# A nanobody against a tail fiber assembly protein

The starting design is a 118-residue nanobody that rests against a helical surface of a tail fiber assembly protein from Enterobacteriaceae. All structures and outcomes here come from prediction, with no affinity measured.

Target sequence: MKYYFLDGAFYIDGLNNHIPDNAIEISSDEYHRLFDGQANGKIISAGNDGHPVLQEPIGLTREEEVARGEQKKQSLIDSAMQSISVLQMKLLAGRMLTDAETTRLNAVLDYIDAVQVIDTSTAPDINWPDFPVV

Starting nanobody: EVQLVESGGGLVQPGGSLRLSCAASGYTGSITFAGWYRQAPGKGREFVAAIDSFGYPNYADSVKGRFTISRDNSKNTVYLQMNSLRAEDTAVYYCAALARGKDFTAYWGQGTQVTVSS

Co-folded model of the target and the binder:
Amino acid sequence: MKYYFLDGAFYIDGLNNHIPDNAIEISSDEYHRLFDGQANGKIISAGNDGHPVLQEPIGLTREEEVARGEQKKQSLIDSAMQSISVLQMKLLAGRMLTDAETTRLNAVLDYIDAVQVIDTSTAPDINWPDFPVV
Amino acid sequence: EVQLVESGGGLVQPGGSLRLSCAASGYTGSITFAGWYRQAPGKGREFVAAIDSFGYPNYADSVKGRFTISRDNSKNTVYLQMNSLRAEDTAVYYCAALARGKDFTAYWGQGTQVTVSS
């Protein structure tokens, strides 16, 4: 497929009925790289020559970068706690866990502890721990 | 040792509201999960609601939309706001908490009576 870009908009030959005559052709690799960057929080903009480029979000203050880091921290903790809520309810009710369940519960709780102590003042340069695979 | 003390029970008319409190004392820094169970006369103990250390709640289907669990970490206290009370909510309500150590240990309060009666 051929991909095109004009003034912040993308067009795909074979899906779009009309592609502007002055749209710039971009490679498939470039198209996917740009959307990977957007998925990771970057902005796609038109460069000086009209080609699409990735930029960091322009105009973010240090406070805004720290707030984004805090939001991710909360999201990771919330998701991790949800993943073990049934195990904790079983224990609260006085039921026993299997060895595999106990291993997973401890691994997820340790992950949560590690995320909780992360210093977000280093945003956007934060190293998030990986969610455990157990 | 961890102690849990419930309060806020009482007699209320159908459709009324009550707020239960569970104050924890002793070693509470490792409480990972806390909640409420209830036991009506002649019945087994029934799960009502639970909340994790970050405030994420879980509810039994029978109380969803009527009860709200919350916690105040500065007071080391868990709350159960009970609205739109019905006769079938009549029970002794127990606070429970799960402490993490080398093993997980569940602690229980002595209970507080809730009676919904016309």
């Amino acid at each position: 497929m051929k991909y095109y870009f004009l003034d912040g908009a993308f067009y795909i030959d074979g899906l779009n009925n009309h592609i502007p005559d002055n749209a710039i052709e971009i490679s498939s690799d470039e198209y996917h790289r740009l959307f990977d960057g957007q998925a990771n929080g970057k902005i796609i903009s038109a460069g000086n020559d009209g080609h699409p480029v990735l930029q960091e979000p322009i105009g973010l203050t240090r406070e805004e970068e720290v707030a984004r880091g805090e939001q991710k921290k909360q999201s990771l903790i919330d998701s991790a706690m949800q993943s073990i809520s049934v195990l904790q309810m079983k224990l609260l009710a006085g039921r026993m866990l299997t060895d595999a369940e106990t291993t997973r519960l401890n691994a997820v709780l340790d992950y949560i502890d590690a995320v909780q102590v992360i210093d977000t003042s280093t945003a956007p340069d934060i190293n998030w721990p990986d969610f455990p695979v157990v | 040792e961890v102690q849990l003390v419930e309060s806020g029970g009482g007699l209320v008319q159908p459709g009324g509201s009550l707020r239960l409190s569970c104050a924890a004392s002793g070693y509470t820094g490792s409480i990972t999960f806390a909640g409420w169970y209830r036991q009506a006369p002649g019945k087994g103990r029934e799960f009502v609601a639970a909340i994790d250390s970050f405030g994420y709640p879980n509810y039994a289907d029978s109380v969803k939309g009527r009860f709200t669990i919350s916690r105040d970490n500065s007071k080391n206290t868990v709350y159960l706001q009970m609205n739109s009370l019905r006769a079938e909510d009549t029970a002794v309500y127990y606070c429970a908490a799960l402490a993490r150590g080398k093993d997980f240990t569940a602690y229980w309060g002595q209970g507080t009576q809730v009676t919904v009666s016309s």

Residues are numbered sequentially along each chain, not by an antibody scheme.

The nanobody's Phe33, in CDR1, lies against the target's Gln88, Met89 and Leu92, and its neighbor Thr32 hydrogen-bonds to Gln88. Framework residues Tyr37 and Phe47 help cover Leu92 and Met89. From CDR2, Asp52 and Phe54 meet the target's Met81. From CDR3, Leu98 and Phe104 contact its Leu91, while Arg100 forms salt bridges with its Asp110 and Asp113.

Each design is made from, and compared with, the best one so far, called the template.

## Around the target's Leu92

The first design puts methionine in place of Phe33, valine in place of Gly35 and tryptophan in place of Ala97. Predicted affinity decreases, and the nanobody has no reliable placement. Gly35 and Ala97 only graze the target's Leu92, so larger side chains might crowd the site or disturb the nanobody's fold, but the three mutations cannot be judged separately.

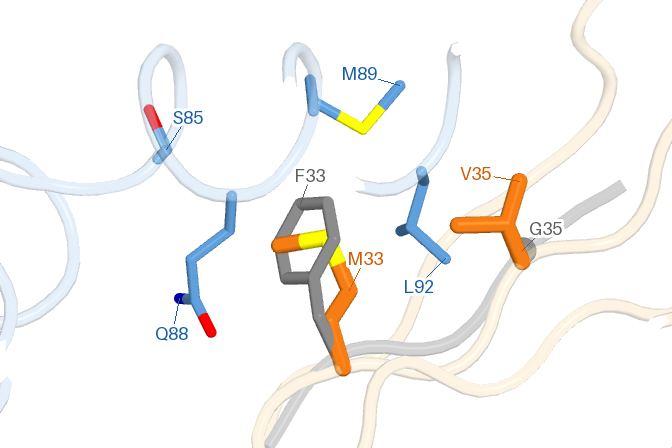
Methionine for Phe33 and valine for Gly35 near the target's Gln88, Met89 and Leu92, with old side chains gray, new ones orange and target residues blue. The close-ups each come from a single predicted structure, whose polar contacts are dashed; a bond that most other predictions lack is treated as absent in the text.

Threonine in place of Ala106, in CDR3, is predicted to strengthen binding greatly. Alanine hardly reaches the target's Leu91 and Leu92, whereas threonine hydrogen-bonds to the backbone of Leu91 and nestles against Leu92. Its hydroxyl and methyl groups probably suit a spot where polar backbone lies beside a greasy side chain. The nanobody's Arg100 also gains contact with the target's Asn106. This design becomes the template.

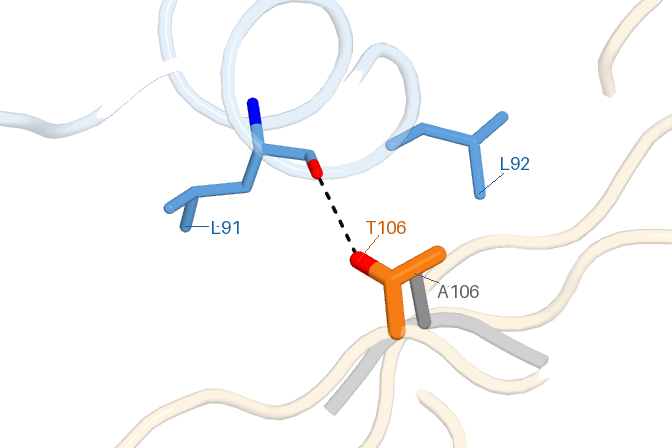
Threonine for Ala106 beside the target's Leu91 and Leu92.

## CDR1 and CDR2, facing Gln88 and Met81

With isoleucine in place of Thr32, predicted affinity falls sharply. Isoleucine is branched like threonine but has no hydroxyl to offer the target's Gln88. That may matter in this template, though the new complex is too uncertain to show the cause.

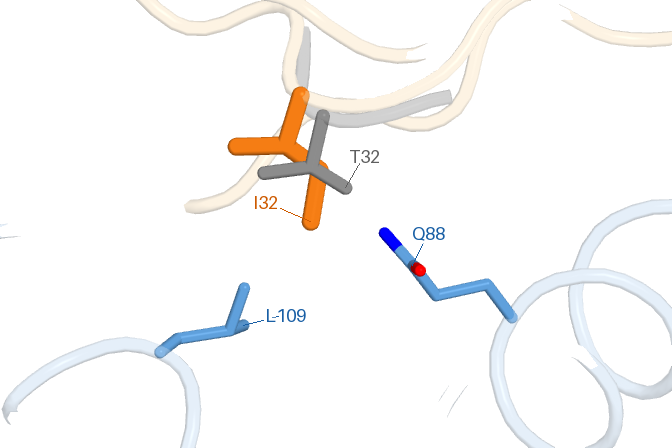
Isoleucine for Thr32, with the target's Gln88 and Leu109.

Next come alanine in place of Thr32, tyrosine in place of Phe33 and valine in place of Ser53. Computed binding goes down a long way, and no dependable pose emerges. The mutations remove the hydroxyl that bonds to the target's Gln88, add one to the ring near Met89 and Leu92, and alter a residue that just brushes Met81. Any of them could contribute.

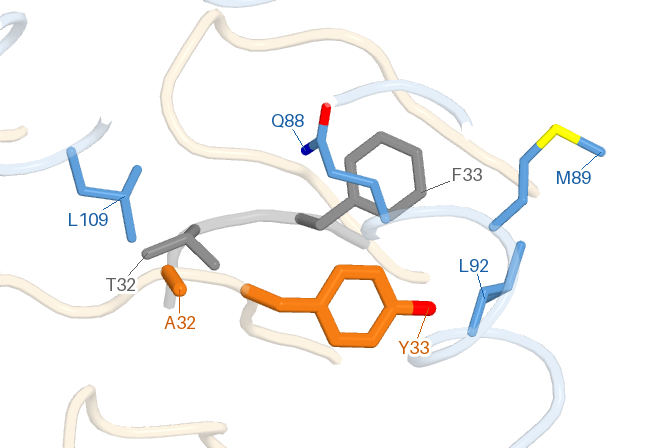
Tyrosine for Phe33 and alanine for Thr32, near the target's Gln88, Met89, Leu92 and Leu109.

Leucine in place of Phe33, isoleucine in place of Asp52 and valine in place of Phe54 are together expected to reduce affinity severely. In the template, Phe54 spans the target's Ile77, Met81, Ile112 and Gln116, and Asp52 also touches Met81. Shrinking two rings at once may give up too much surface, but the model cannot settle on an arrangement to confirm it.

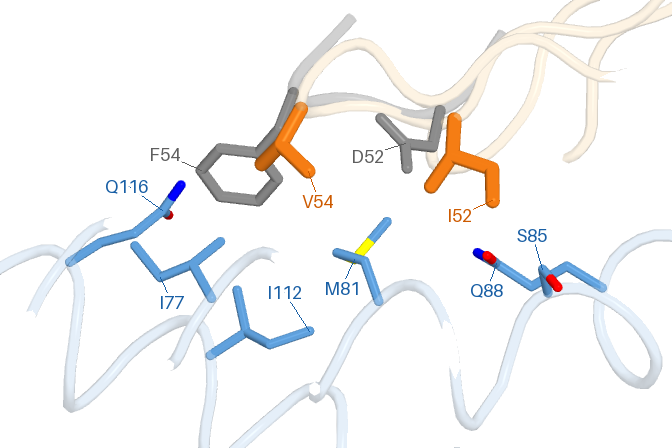
Valine for Phe54 and isoleucine for Asp52, with the target's Ile77, Met81, Ile112 and Gln116.

## CDR3 and its surroundings

Another design has tyrosine in place of Asn58, aspartate in place of Ala96 and lysine in place of Arg100. Predicted affinity drops steeply, with the docking left unresolved. Asn58 only skims the target's Ser85 in this template, but Ala96 sits against Leu92, an unpromising neighbor for a charge. Lysine keeps arginine's charge while lacking the broad guanidinium group that can engage the target's Asn106, Asp110 and Asp113 together. Either loss of fit is a plausible cause.

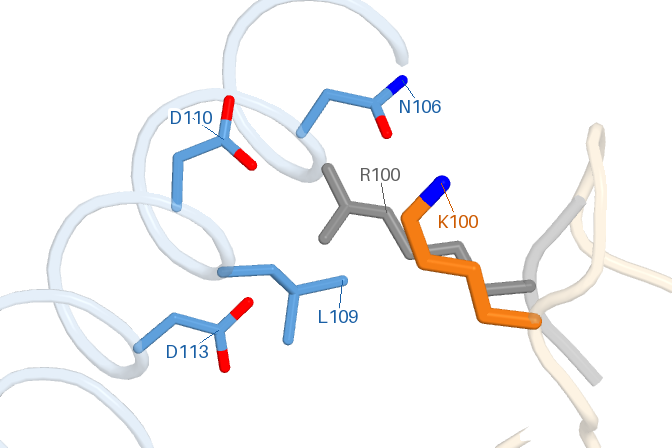
Lysine for Arg100, laid onto the template's pose, with the target's Asn106, Leu109, Asp110 and Asp113.

Tyrosine in place of the nanobody's Thr105 is predicted to weaken binding greatly. Thr105 has no steady contact with the target and the variant has no trustworthy pose, so the contacts do not explain this result.

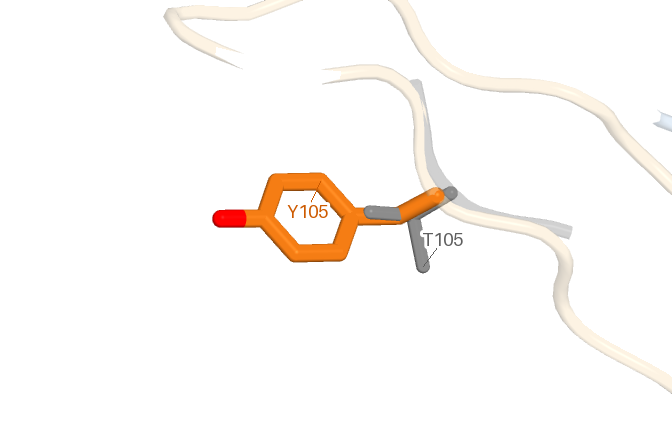
Tyrosine for Thr105, with no target residue close enough to be drawn.

## CDR2 beside Met81

When phenylalanine goes in place of Asp52, computed binding goes down sharply. The ring keeps the contact with the target's Met81 and reaches Gln88, and the nanobody's Tyr56 picks up Asp78 and Met81. However, its Ala96 loses touch with Leu92. The added bulk may improve local coverage at the expense of the fit elsewhere.

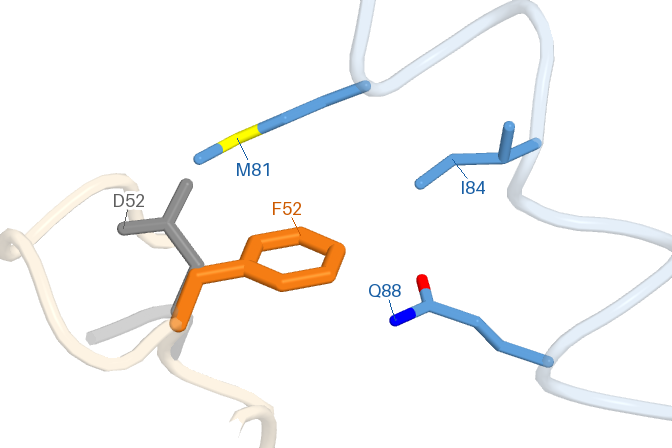
Phenylalanine for Asp52, with the old binder laid onto the new pose, near the target's Met81, Ile84 and Gln88.

Tyrosine in place of Asp52 also brings a large decrease in predicted affinity, this time without a convincing pose. Both rings fare poorly as single mutations, suggesting that this position beside the target's Met81 prefers a small side chain, a negative charge, or both.

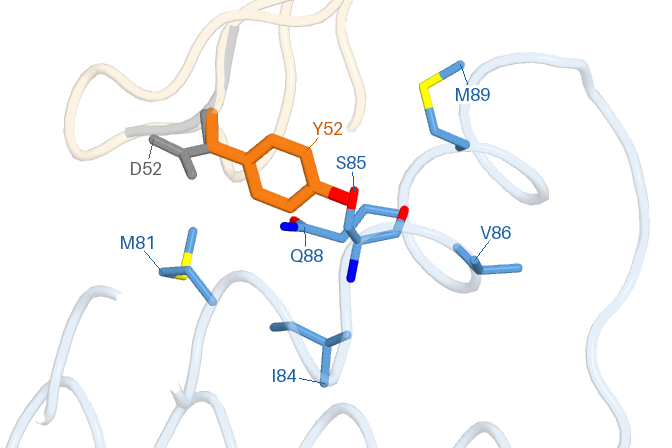
Tyrosine for Asp52, laid onto the template's pose, near the target's Met81, Ser85, Gln88 and Met89.

## Gln88 and the hydrophobic surface around it

Valine in place of Thr32, leucine in place of Phe54 and arginine in place of Thr106 are expected to reduce affinity substantially. Valine merely grazes the target's Gln88 and Leu109, and leucine retains only Met81 of the ring's partners. Arginine still bonds to the backbone of Leu91 but gives up the contact with Leu92.

The nanobody also shifts. Its Phe33 and Phe47 leave the target's Met89, Phe47 and Asn58 move onto Leu92, and Tyr37 trades its packing there for a backbone hydrogen bond. Uncovering Met89 may be part of the cost.

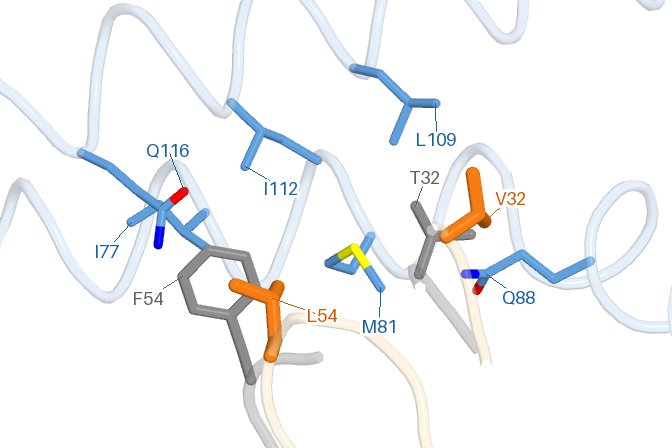
Leucine for Phe54 and valine for Thr32, with the target's Ile77, Met81, Gln88 and Leu109.

With serine in place of Thr32, histidine in place of Phe33 and aspartate in place of Thr106, predicted affinity falls far below the template's. The binding geometry is uncertain. Serine could in principle still bond to the target's Gln88, but histidine and aspartate bring more polar groups to Leu92. Aspartate also cannot normally donate a hydrogen bond to a backbone carbonyl, as threonine can.

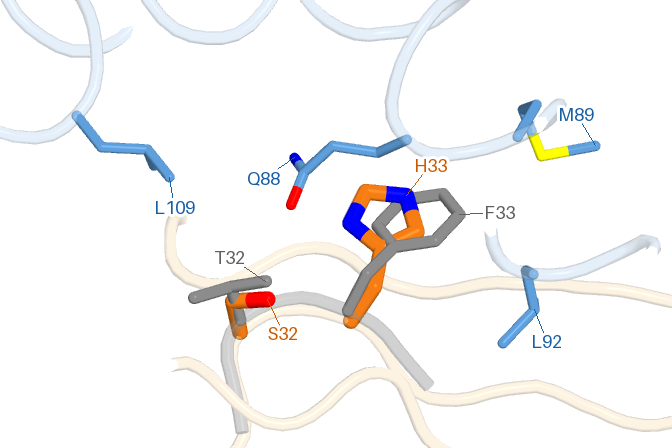
Histidine for Phe33 and serine for Thr32, laid onto the template's pose, near the target's Gln88, Met89 and Leu92.

Threonine in place of Phe33, leucine in place of Phe54 and threonine in place of Phe104 send computed binding steeply down. No clear pose remains. Three rings go at once, including the one that lies across the target's Leu91, Leu105, Asn106 and Leu109, so lost hydrophobic coverage is a likely reason.

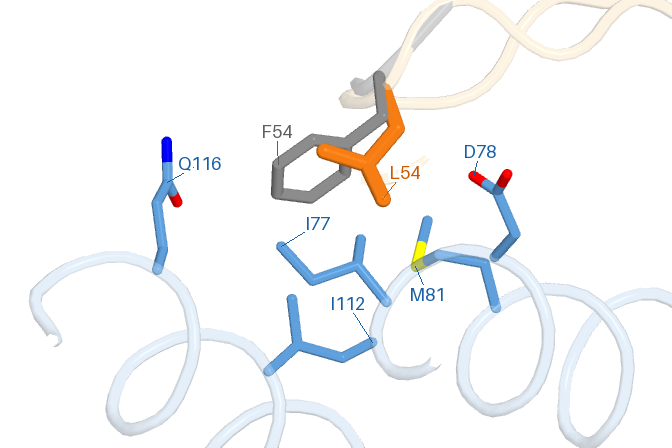
Leucine for Phe54, laid onto the template's pose, with the target's Ile77, Met81, Ile112 and Gln116.

The combination of histidine in place of Phe33, valine in place of Ala96 and asparagine in place of Phe104 is predicted to weaken binding markedly. Again the model cannot place the nanobody with confidence. Polar side chains probably suit the target's Met89 and leucines less well than the original rings, and valine may crowd Leu92.

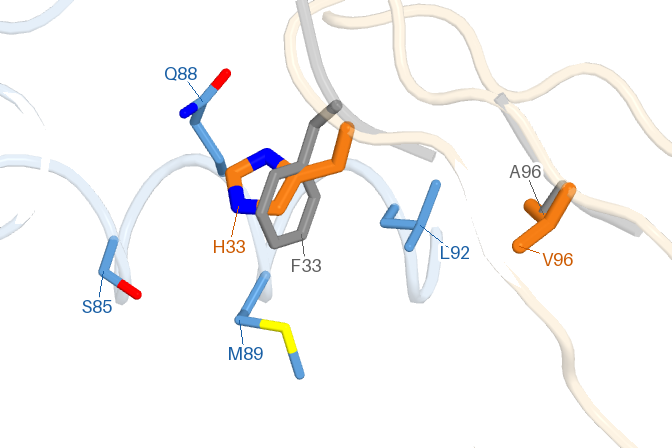
Histidine for Phe33 and valine for Ala96, laid onto the template's pose, near the target's Gln88, Met89 and Leu92.

## The loops around Met89

With methionine in place of Phe33, glutamate in place of Lys102 and tyrosine in place of Thr105, predicted affinity rises. Flexible and nonpolar, methionine keeps the ring's contacts with the target's Gln88, Met89 and Leu92, and the nanobody's Ala50 now reaches Met89 too. Positions 102 and 105 have no steady target contact before or after.

No single mutation can take the credit. Tyr105 alone was unfavorable, and Met33 appeared in an unfavorable combination, so their effects seem to depend on context. All three mutations pass into the new template.

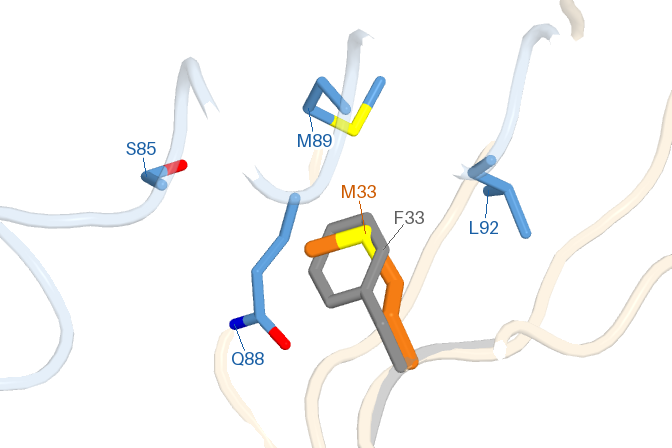
Methionine for Phe33, with the target's Ser85, Gln88, Met89 and Leu92.

Isoleucine in place of Thr32, isoleucine in place of Phe54 and histidine in place of Asn58 are expected to enhance affinity. Ile32 gives up the hydrogen bond and only brushes the target's Gln88 and Leu109. Ile54 keeps Ile77 and Met81 but loses Ile112 and Gln116. His58 lies against Met89, as Asn58 does in this template, and the nanobody's Leu98 gains contact with Leu92.

A closer fit around Leu92 might offset the losses, though the contacts explain the gain only in part. Ile32 was costly alone in the earlier template, yet here it is accommodated. These three mutations are kept as well.

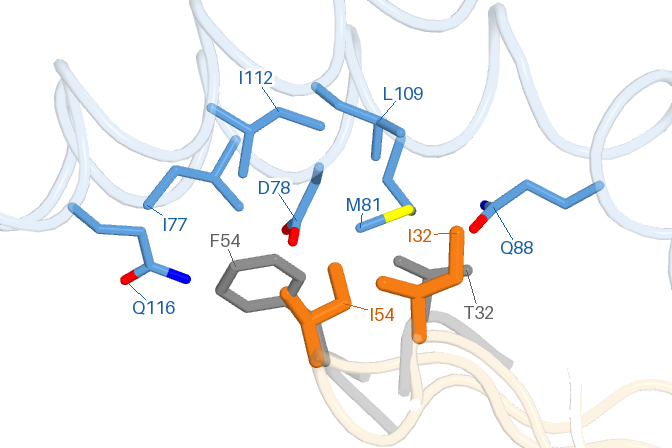
Isoleucine for both Phe54 and Thr32, with the target's Ile77, Met81, Gln88 and Leu109.

## The whole interface

That last design is the best overall, with a confidently modelled interface and a predicted affinity far above the starting nanobody's. It carries Ile32, Met33, Ile54, His58, Glu102, Tyr105 and Thr106.

Final nanobody: EVQLVESGGGLVQPGGSLRLSCAASGYTGSIIMAGWYRQAPGKGREFVAAIDSIGYPHYADSVKGRFTISRDNSKNTVYLQMNSLRAEDTAVYYCAALARGEDFYTYWGQGTQVTVSS

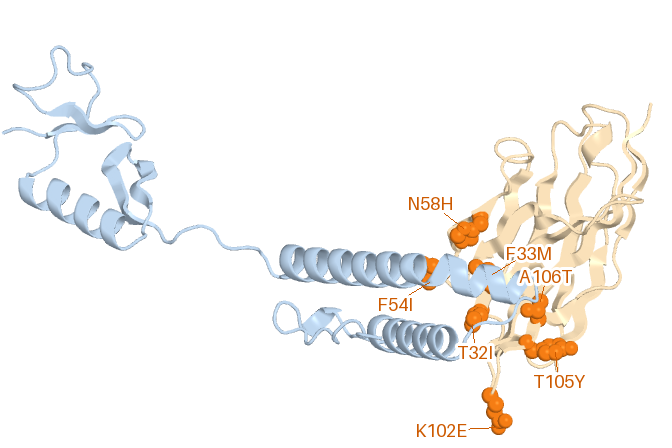
The final complex, with the target pale blue, the nanobody pale orange and side chains that differ from the start as orange spheres.

The predictions favor largely nonpolar coverage of the target's Met89, Leu91 and Leu92. On the nanobody, that means methionine or phenylalanine at 33, supported by Tyr37, Phe47, Ala50, His58, Ala96 and Leu98, with Phe104 extending toward the target's Leu105 and Leu109. The clearest single gain is threonine at 106, which combines a hydrogen bond to Leu91's backbone with a snug contact on Leu92.

Toward the edges, the favored designs keep Arg100 opposite the target's Asp110 and Asp113, Asp52 beside Met81, and a hydrophobic residue at 54 over Ile77 and Met81. The hydrogen bond from position 32 to Gln88 can be spared in a suitable background.

The predictions argue against aromatic rings at 52. They also discourage polar replacements at 33 and 104 and charges at 96 and 106, although those were tried only alongside other mutations.